Mutations in a minibinder for a Bola-like protein

The target is a Bola-like protein from Dikarya.

Target sequence: MFRATGITKLQSSATRFLNAQTTTRRSYTQILSDLERQIHTKLMRSHLQPTSLEVSDISGGCGSMFAINIVSPEFKGLGMVKQHKLVNEVLKEEIKGWHGLQLSTKAE

Starting binder: DFIKKYRRVFRKLKKAVKRGASKKEIKKIRRKGFSKNEVFYPGNEKMQALAYFALALIDDDEEEYDEFLSYLQ

The two are predicted to dock like this:
């Protein structure tokens, strides 16, 4: 992988300010975590108020494909299509930039 | 590749609806075209509608299925 060779200054404790780490080792793992956290926070803040929520980047680190498992009381009485529509409406802008979202919903 | 698959299956479904195929036949085309684990929502908005249709077919959600059939006609 071409820029994965970004081995250099990453060992310096001041490296995070230089941000060479961002384009090398940490970018792959940390960006995945940051994106997952952003999506997780957005769903937790939403009107869905999930009782259980898992967000995973399933695109091999590209940040373009996610799997989301969400349990919400707002899904009660709704068929699966409507449950999925509620989630996709919350993430409407984010999904535009993704290749795809694999979604599992459950009422609680 | 995913987009091509969804378009091909939906084309078959539209043709079946137009020729008056039974609900049983339409469900069979869906089952051959999609598996349970292939429901996802592409970022392309045109393809999101197809993904919702695929989900309704997989979930056997008759209300959403009937809505989509009405829209196709």

Every structure and outcome here is a computed prediction, and none rests on a binding measurement.

1. If the binder takes Y to F at position 41, A to M at 56 and E to D at 63, is the complex more or less stable? Less stable, by prediction. In the parent, the best design so far, strand residue Y41 hydrogen-bonds to target H84 and rests against N88 and L103, while E63 forms a salt bridge with target K82. Phenylalanine lacks the hydroxyl and aspartate has less reach, but this mutant has no reliable placement on the target, so either cause is a guess.

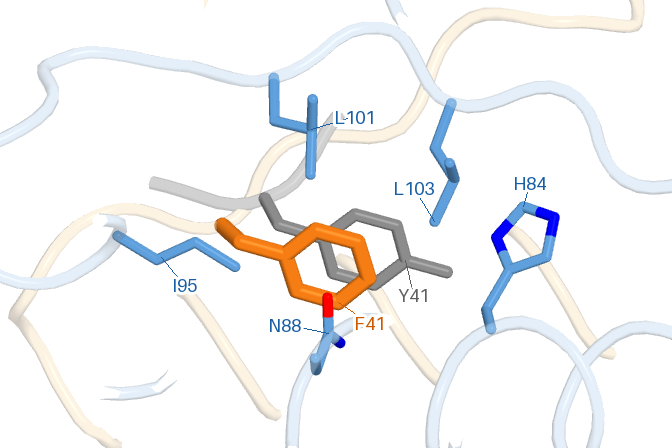
Y to F at position 41 near target H84, N88 and L103, with the old side chain gray, the new one orange and target residues blue. Dashes in these pictures mark polar contacts in a single prediction; the text follows the consensus of the predictions, so the two can differ.

2. What happens to binding with R to N at position 11, G to N at 43 and Q to R at 48? Predicted binding is about unchanged, and the parent stays. Loop residue G43 makes a backbone hydrogen bond with target W98; asparagine bonds to both W98 and H99 and lies against them. Position 11 stays off the interface and 48 only grazes target I95. The added contacts bring no clear net gain.

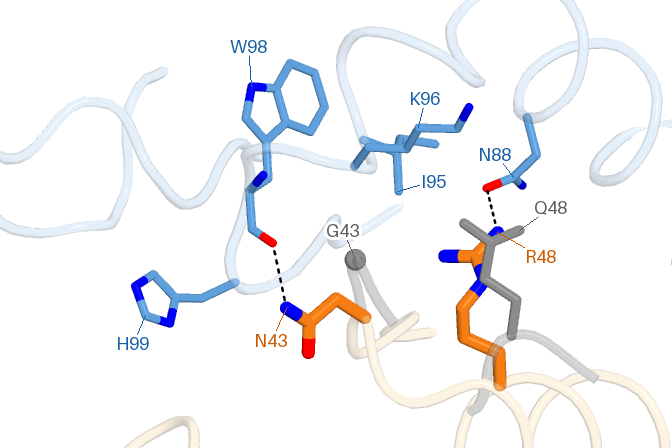
G to N at 43 and Q to R at 48, near target I95, W98 and H99.

3. Does a mutant with A to L at position 56, D to E at 61 and E to S at 64 at least match the parent? No, it is predicted to fall short. E64 lies against target V81 and pairs with K85, and serine has neither its length nor its charge. Leucine may also crowd target V81, though the mutant's placement is too uncertain to tell.

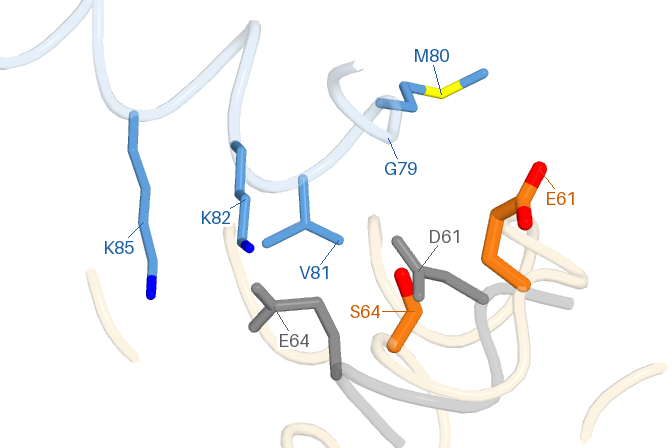
E to S at 64 and D to E at 61, near target V81 and K85.

4. Is the complex steadier with P to Y at position 42, G to D at 43 and D to T at 61? No, it is modelled as less stable, with no dependable docking. P42 skims target H99 and G100 at the end of the binder's strand. Replacing both proline and glycine could reshape the turn that meets target W98.

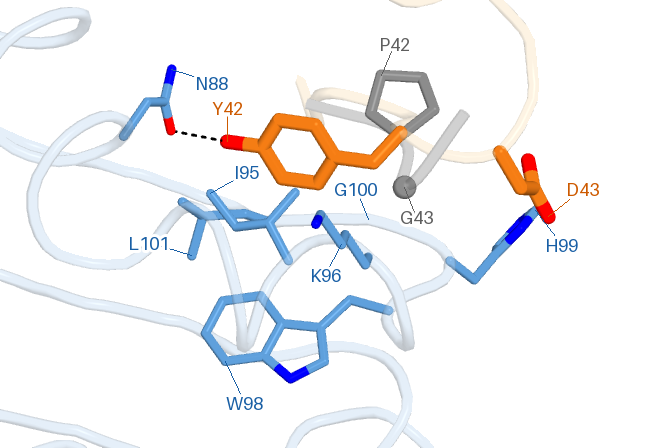
P to Y at 42 and G to D at 43, near target W98, H99 and G100.

5. How does binding respond to N to L at position 37, Y to N at 52 and D to S at 61? Predicted binding is impaired. From the third helix, Y52 covers target V81, H84 and K85 and hydrogen-bonds to N88. The much smaller asparagine probably cannot do both jobs, though no trustworthy structure shows this.

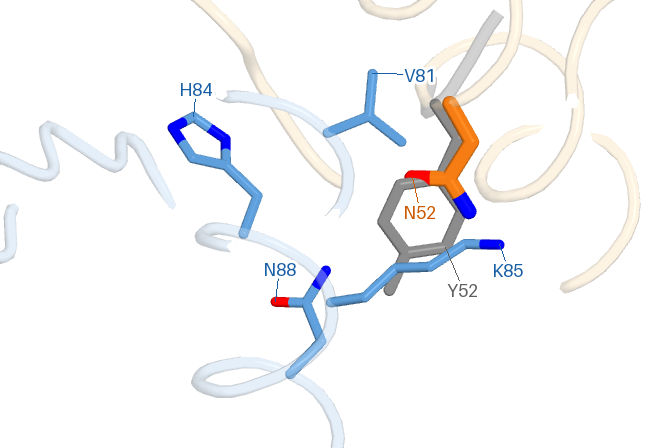
Y to N at 52, near target V81, H84, K85 and N88.

6. Is the binder at least as good with F to R at position 2, G to N at 43 and E to K at 64? No, it is expected to do worse, and its position on the target is unresolved. Since mutant 2 tolerates N43, suspicion falls on the other mutations. Lysine would replace the attraction to target K85 with repulsion, and arginine removes a ring that brushes target M65.

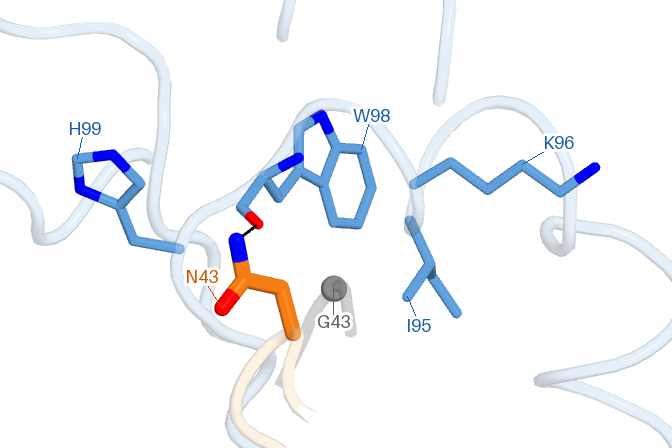
G to N at 43, near target W98 and H99.

7. What becomes of stability with Y to E at position 41, L to F at 55 and D to N at 61? It is predicted to fall sharply, leaving no credible arrangement. Glutamate puts a charge where Y41 meets the greasy target L103. L55 nestles against target M80, V81 and H84, where a rigid ring may not fit.

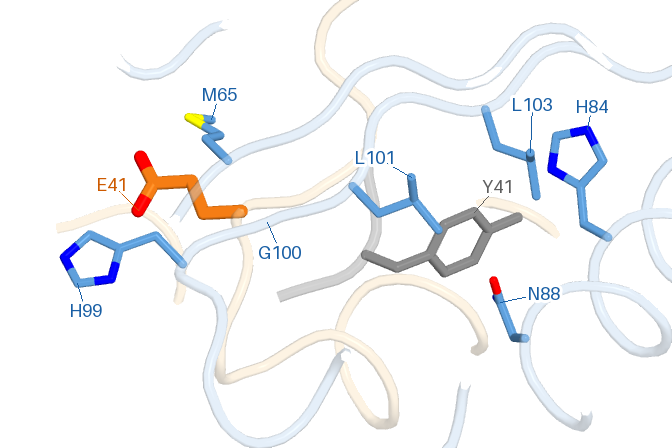
Y to E at 41, laid onto the earlier design's pose, near target H84, L101 and L103.

8. How would you describe binding after Y to M at position 41, Q to Y at 48 and D to E at 61? Weaker, in the model. Methionine is hydrophobic but offers target H84 neither a ring nor a hydroxyl. The other two positions have only glancing contacts in the parent, and the mutant's own contacts cannot be read with confidence.

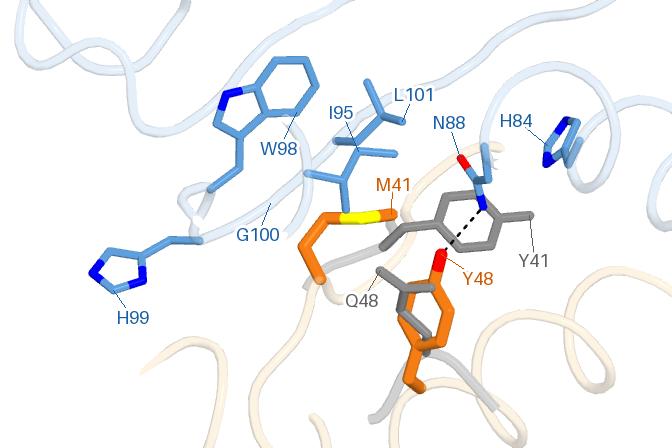
Y to M at 41 and Q to Y at 48, near target H84, N88 and I95.

9. Does a mutant with V to T at position 39, Y to R at 41 and E to D at 64 hold its own? No, it is predicted to trail the parent, with no settled binding mode. Arginine can hydrogen-bond but probably fits poorly between target H84 and L103. Aspartate keeps the charge at 64 with less reach toward target K85.

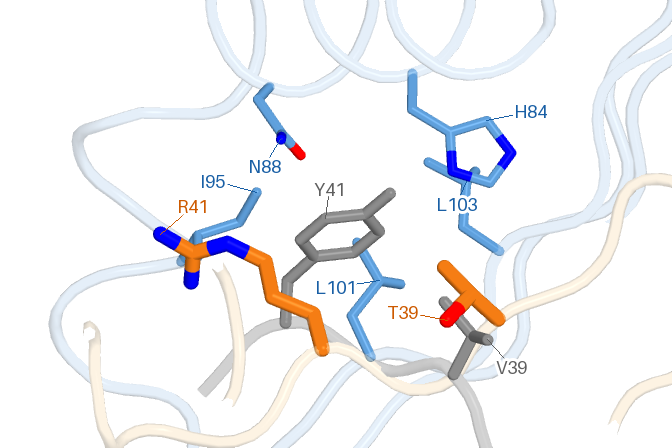
Y to R at 41 and V to T at 39, near target H84, L101 and L103.

10. Does stability rise or fall with Y to Q at position 41, L to W at 55 and E to D at 64? The computed stability falls a long way, and the docking is again uncertain. Glutamine gives up the ring against target H84, while tryptophan brings bulk toward M80 and V81. As in mutant 7, changing 41 and 55 together may disturb two supports around target H84.

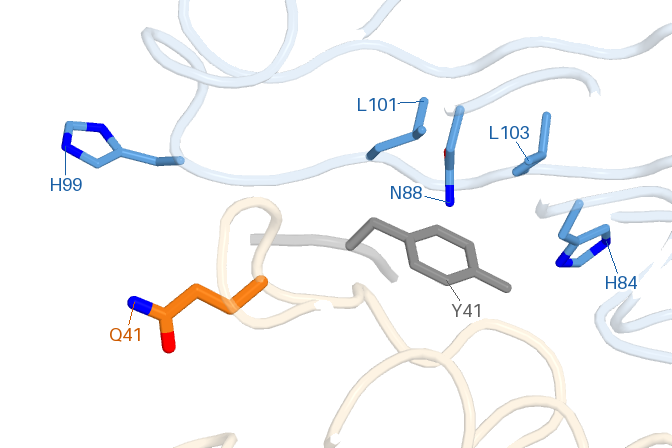
Y to Q at 41, near target H84, N88 and L103.

11. What is the effect of Y to M at position 52, L to F at 55 and E to D at 63? Binding is predicted to suffer. Methionine cannot replace the hydroxyl's bond to target N88, and phenylalanine may crowd target M80 and V81. Without a reliable structure, these remain inferences.

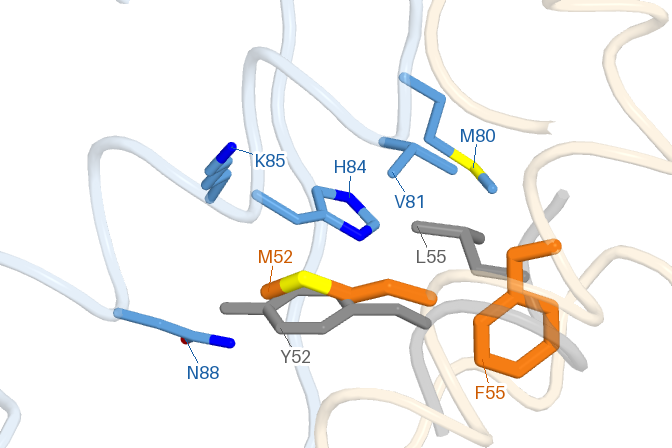
Y to M at 52 and L to F at 55, near target M80, V81 and N88.

12. Can a mutant with K to E at position 15, V to M at 39 and Y to K at 71 equal the parent? Yes, it is predicted to surpass it by far, and it becomes the parent. V39 only brushes target L101 and Q102, whereas M39 makes a backbone hydrogen bond with L103, extending the strand pairing. The backbone of binder N37 also gains a bond to target H84. Positions 15 and 71 have no lasting target contact, but may matter through the fold, so methionine cannot take sole credit.

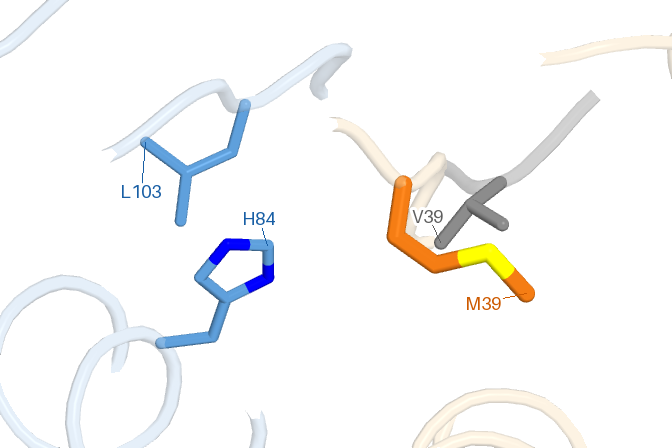
V to M at 39, near target H84 and L103.

13. Would the complex be more or less stable with I to L at position 3, Y to Q at 6 and G to N at 43? More stable, by prediction, and all three are carried forward. N43 keeps the backbone bond this parent makes with target H99, leans on that residue and adds a bond to the backbone of W98. Binder N37 gains bonds to target S104 and T105, while positions 3 and 6 leave target M65. N43 brings no clear gain in mutant 2, so the benefit may depend on its company.

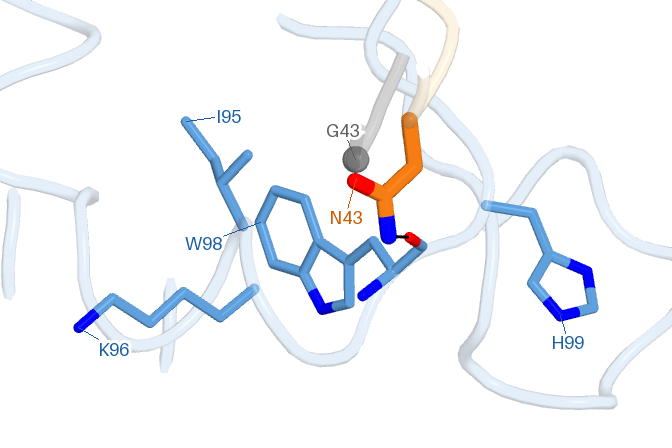
G to N at 43, near target W98 and H99.

14. How does binding fare with F to R at position 2, K to R at 5 and L to M at 13? It is modelled as weaker. F2, on the first helix, rests on target Q102, which arginine hardly reaches. Positions 5 and 13 stay off the target. Binder E38 and N37 lose their bonds to target Q102 and S104, suggesting that the ring helps seat the strand.

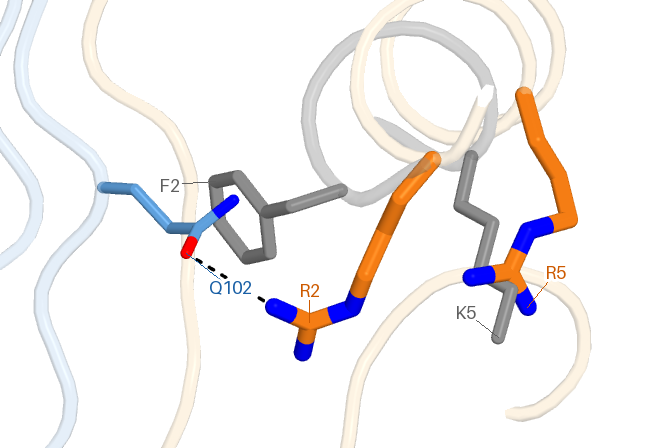
F to R at 2 and K to R at 5, near target Q102, with the old binder laid onto the new pose.

15. Does the binder keep up with its parent given F to R at position 2, L to M at 13 and Q to R at 48? No, it is predicted to fall far short. R2 loses target Q102, and R48 merely skims target N88 and I95. Binder N37 loses bonds to target S104 and T105, which a new salt bridge from D61 to target K82 apparently cannot offset.

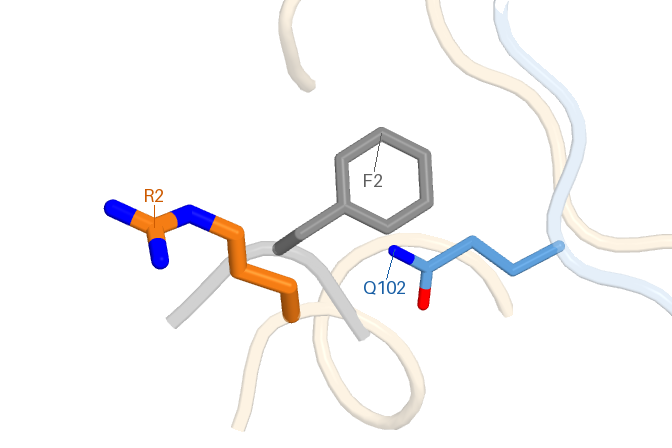
F to R at 2, near target Q102.

16. Is the complex more secure with F to R at position 2, Q to R at 48 and L to V at 50? No, it is computed to be much less stable. R48 gains a hydrogen bond to target N88, and position 50 stays off the target. Yet R2 only grazes target Q102, and binder N37 again loses the same bonds. Every mutant with R2 does worse, though none isolates it.

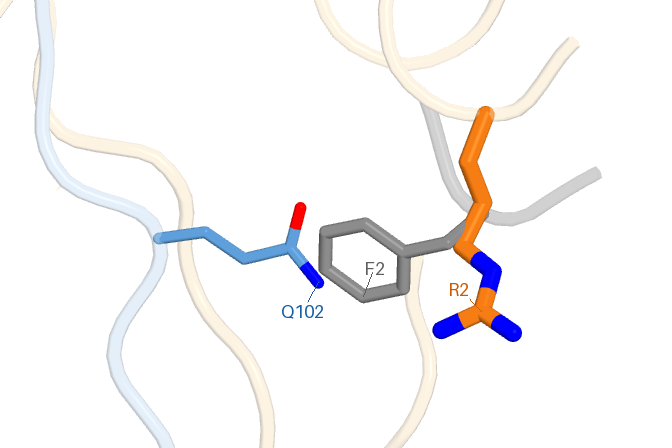
F to R at 2, near target Q102.

17. What follows from M to T at position 39, Y to F at 52 and E to A at 64? Predicted binding is greatly impaired. T39 keeps the backbone bond with target L103, and A64 still touches target V81. F52 lies against target H84 and K85 but lacks the hydroxyl for N88. Binder N37 also loses bonds to target H84, S104 and T105, so the loss seems to spread beyond the mutations.

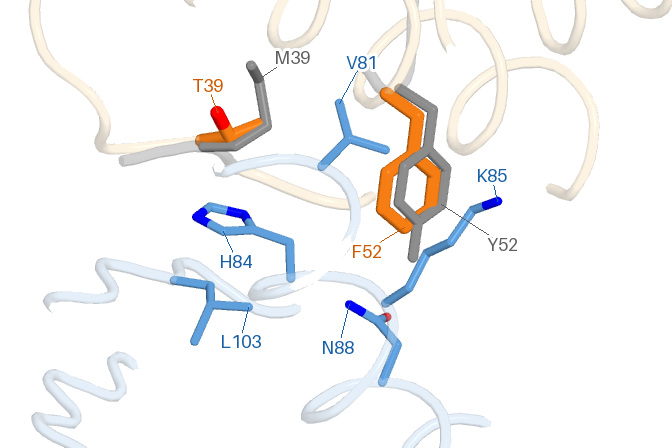
Y to F at 52 and M to T at 39, near target K85, N88 and L103.

18. Does a mutant with E to Q at position 38, D to P at 59 and E to L at 64 reach the parent's level? No, it is predicted to lie far below. Q38 keeps contact with target S104 but loses Q102. D59 hydrogen-bonds to the backbone of target M80 and V81, probably capping that helix; proline cannot, and loses contact. L64 leaves target V81.

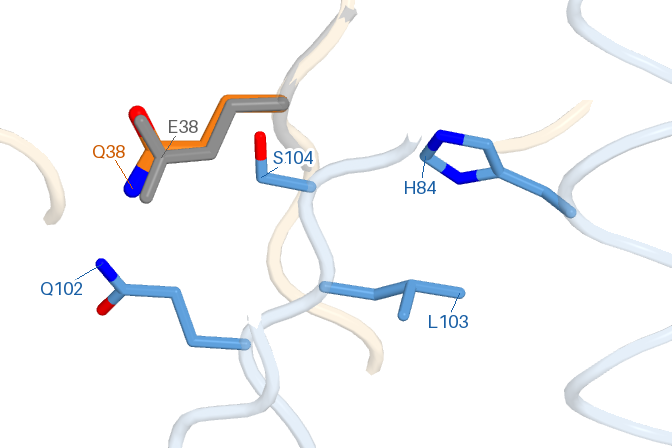
E to Q at 38, near target Q102 and S104.

The best design is mutant 13, predicted to bind far better than the start. It carries L3, Q6, E15, M39, N43 and K71.

Final binder: DFLKKQRRVFRKLKEAVKRGASKKEIKKIRRKGFSKNEMFYPNNEKMQALAYFALALIDDDEEEYDEFLSKLQ

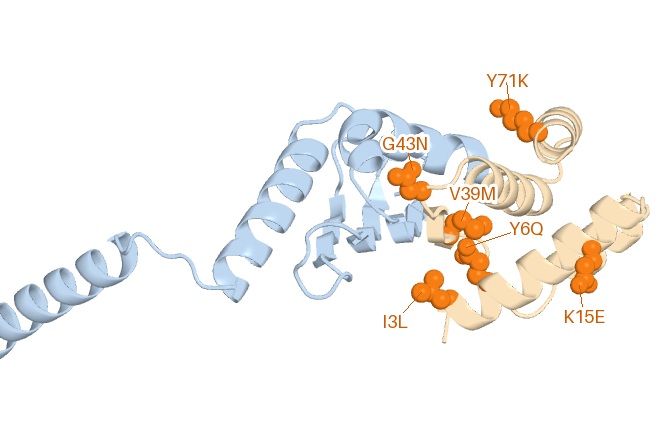
The final complex, with the target pale blue, the binder pale orange and side chains that differ from the start as orange spheres.

The predictions favor a binder that pairs with the target's strand and covers the neighboring helix, though the grouped mutations make each preference an inference. Along the strand, binder M39 and Y41 make backbone bonds with target L103 and L101, and the rings of F40 and F2 rest on target Q102. Polar side chains secure the ends: binder N37 and E38 at target Q102, S104 and T105, and N43 at target W98 and H99.

On the target's helix, the predictions favor tyrosines at binder positions 41 and 52, bonding to H84 and N88, and a modest leucine at 55 against M80 and V81. They also favor acidic residues, with binder D59 at the helix's start, E64 against target V81 and E67 paired with K85. They disfavor replacing either tyrosine or E64, a ring at 55, proline at 59, arginine at 2, and new contacts that come at the cost of those made by N37.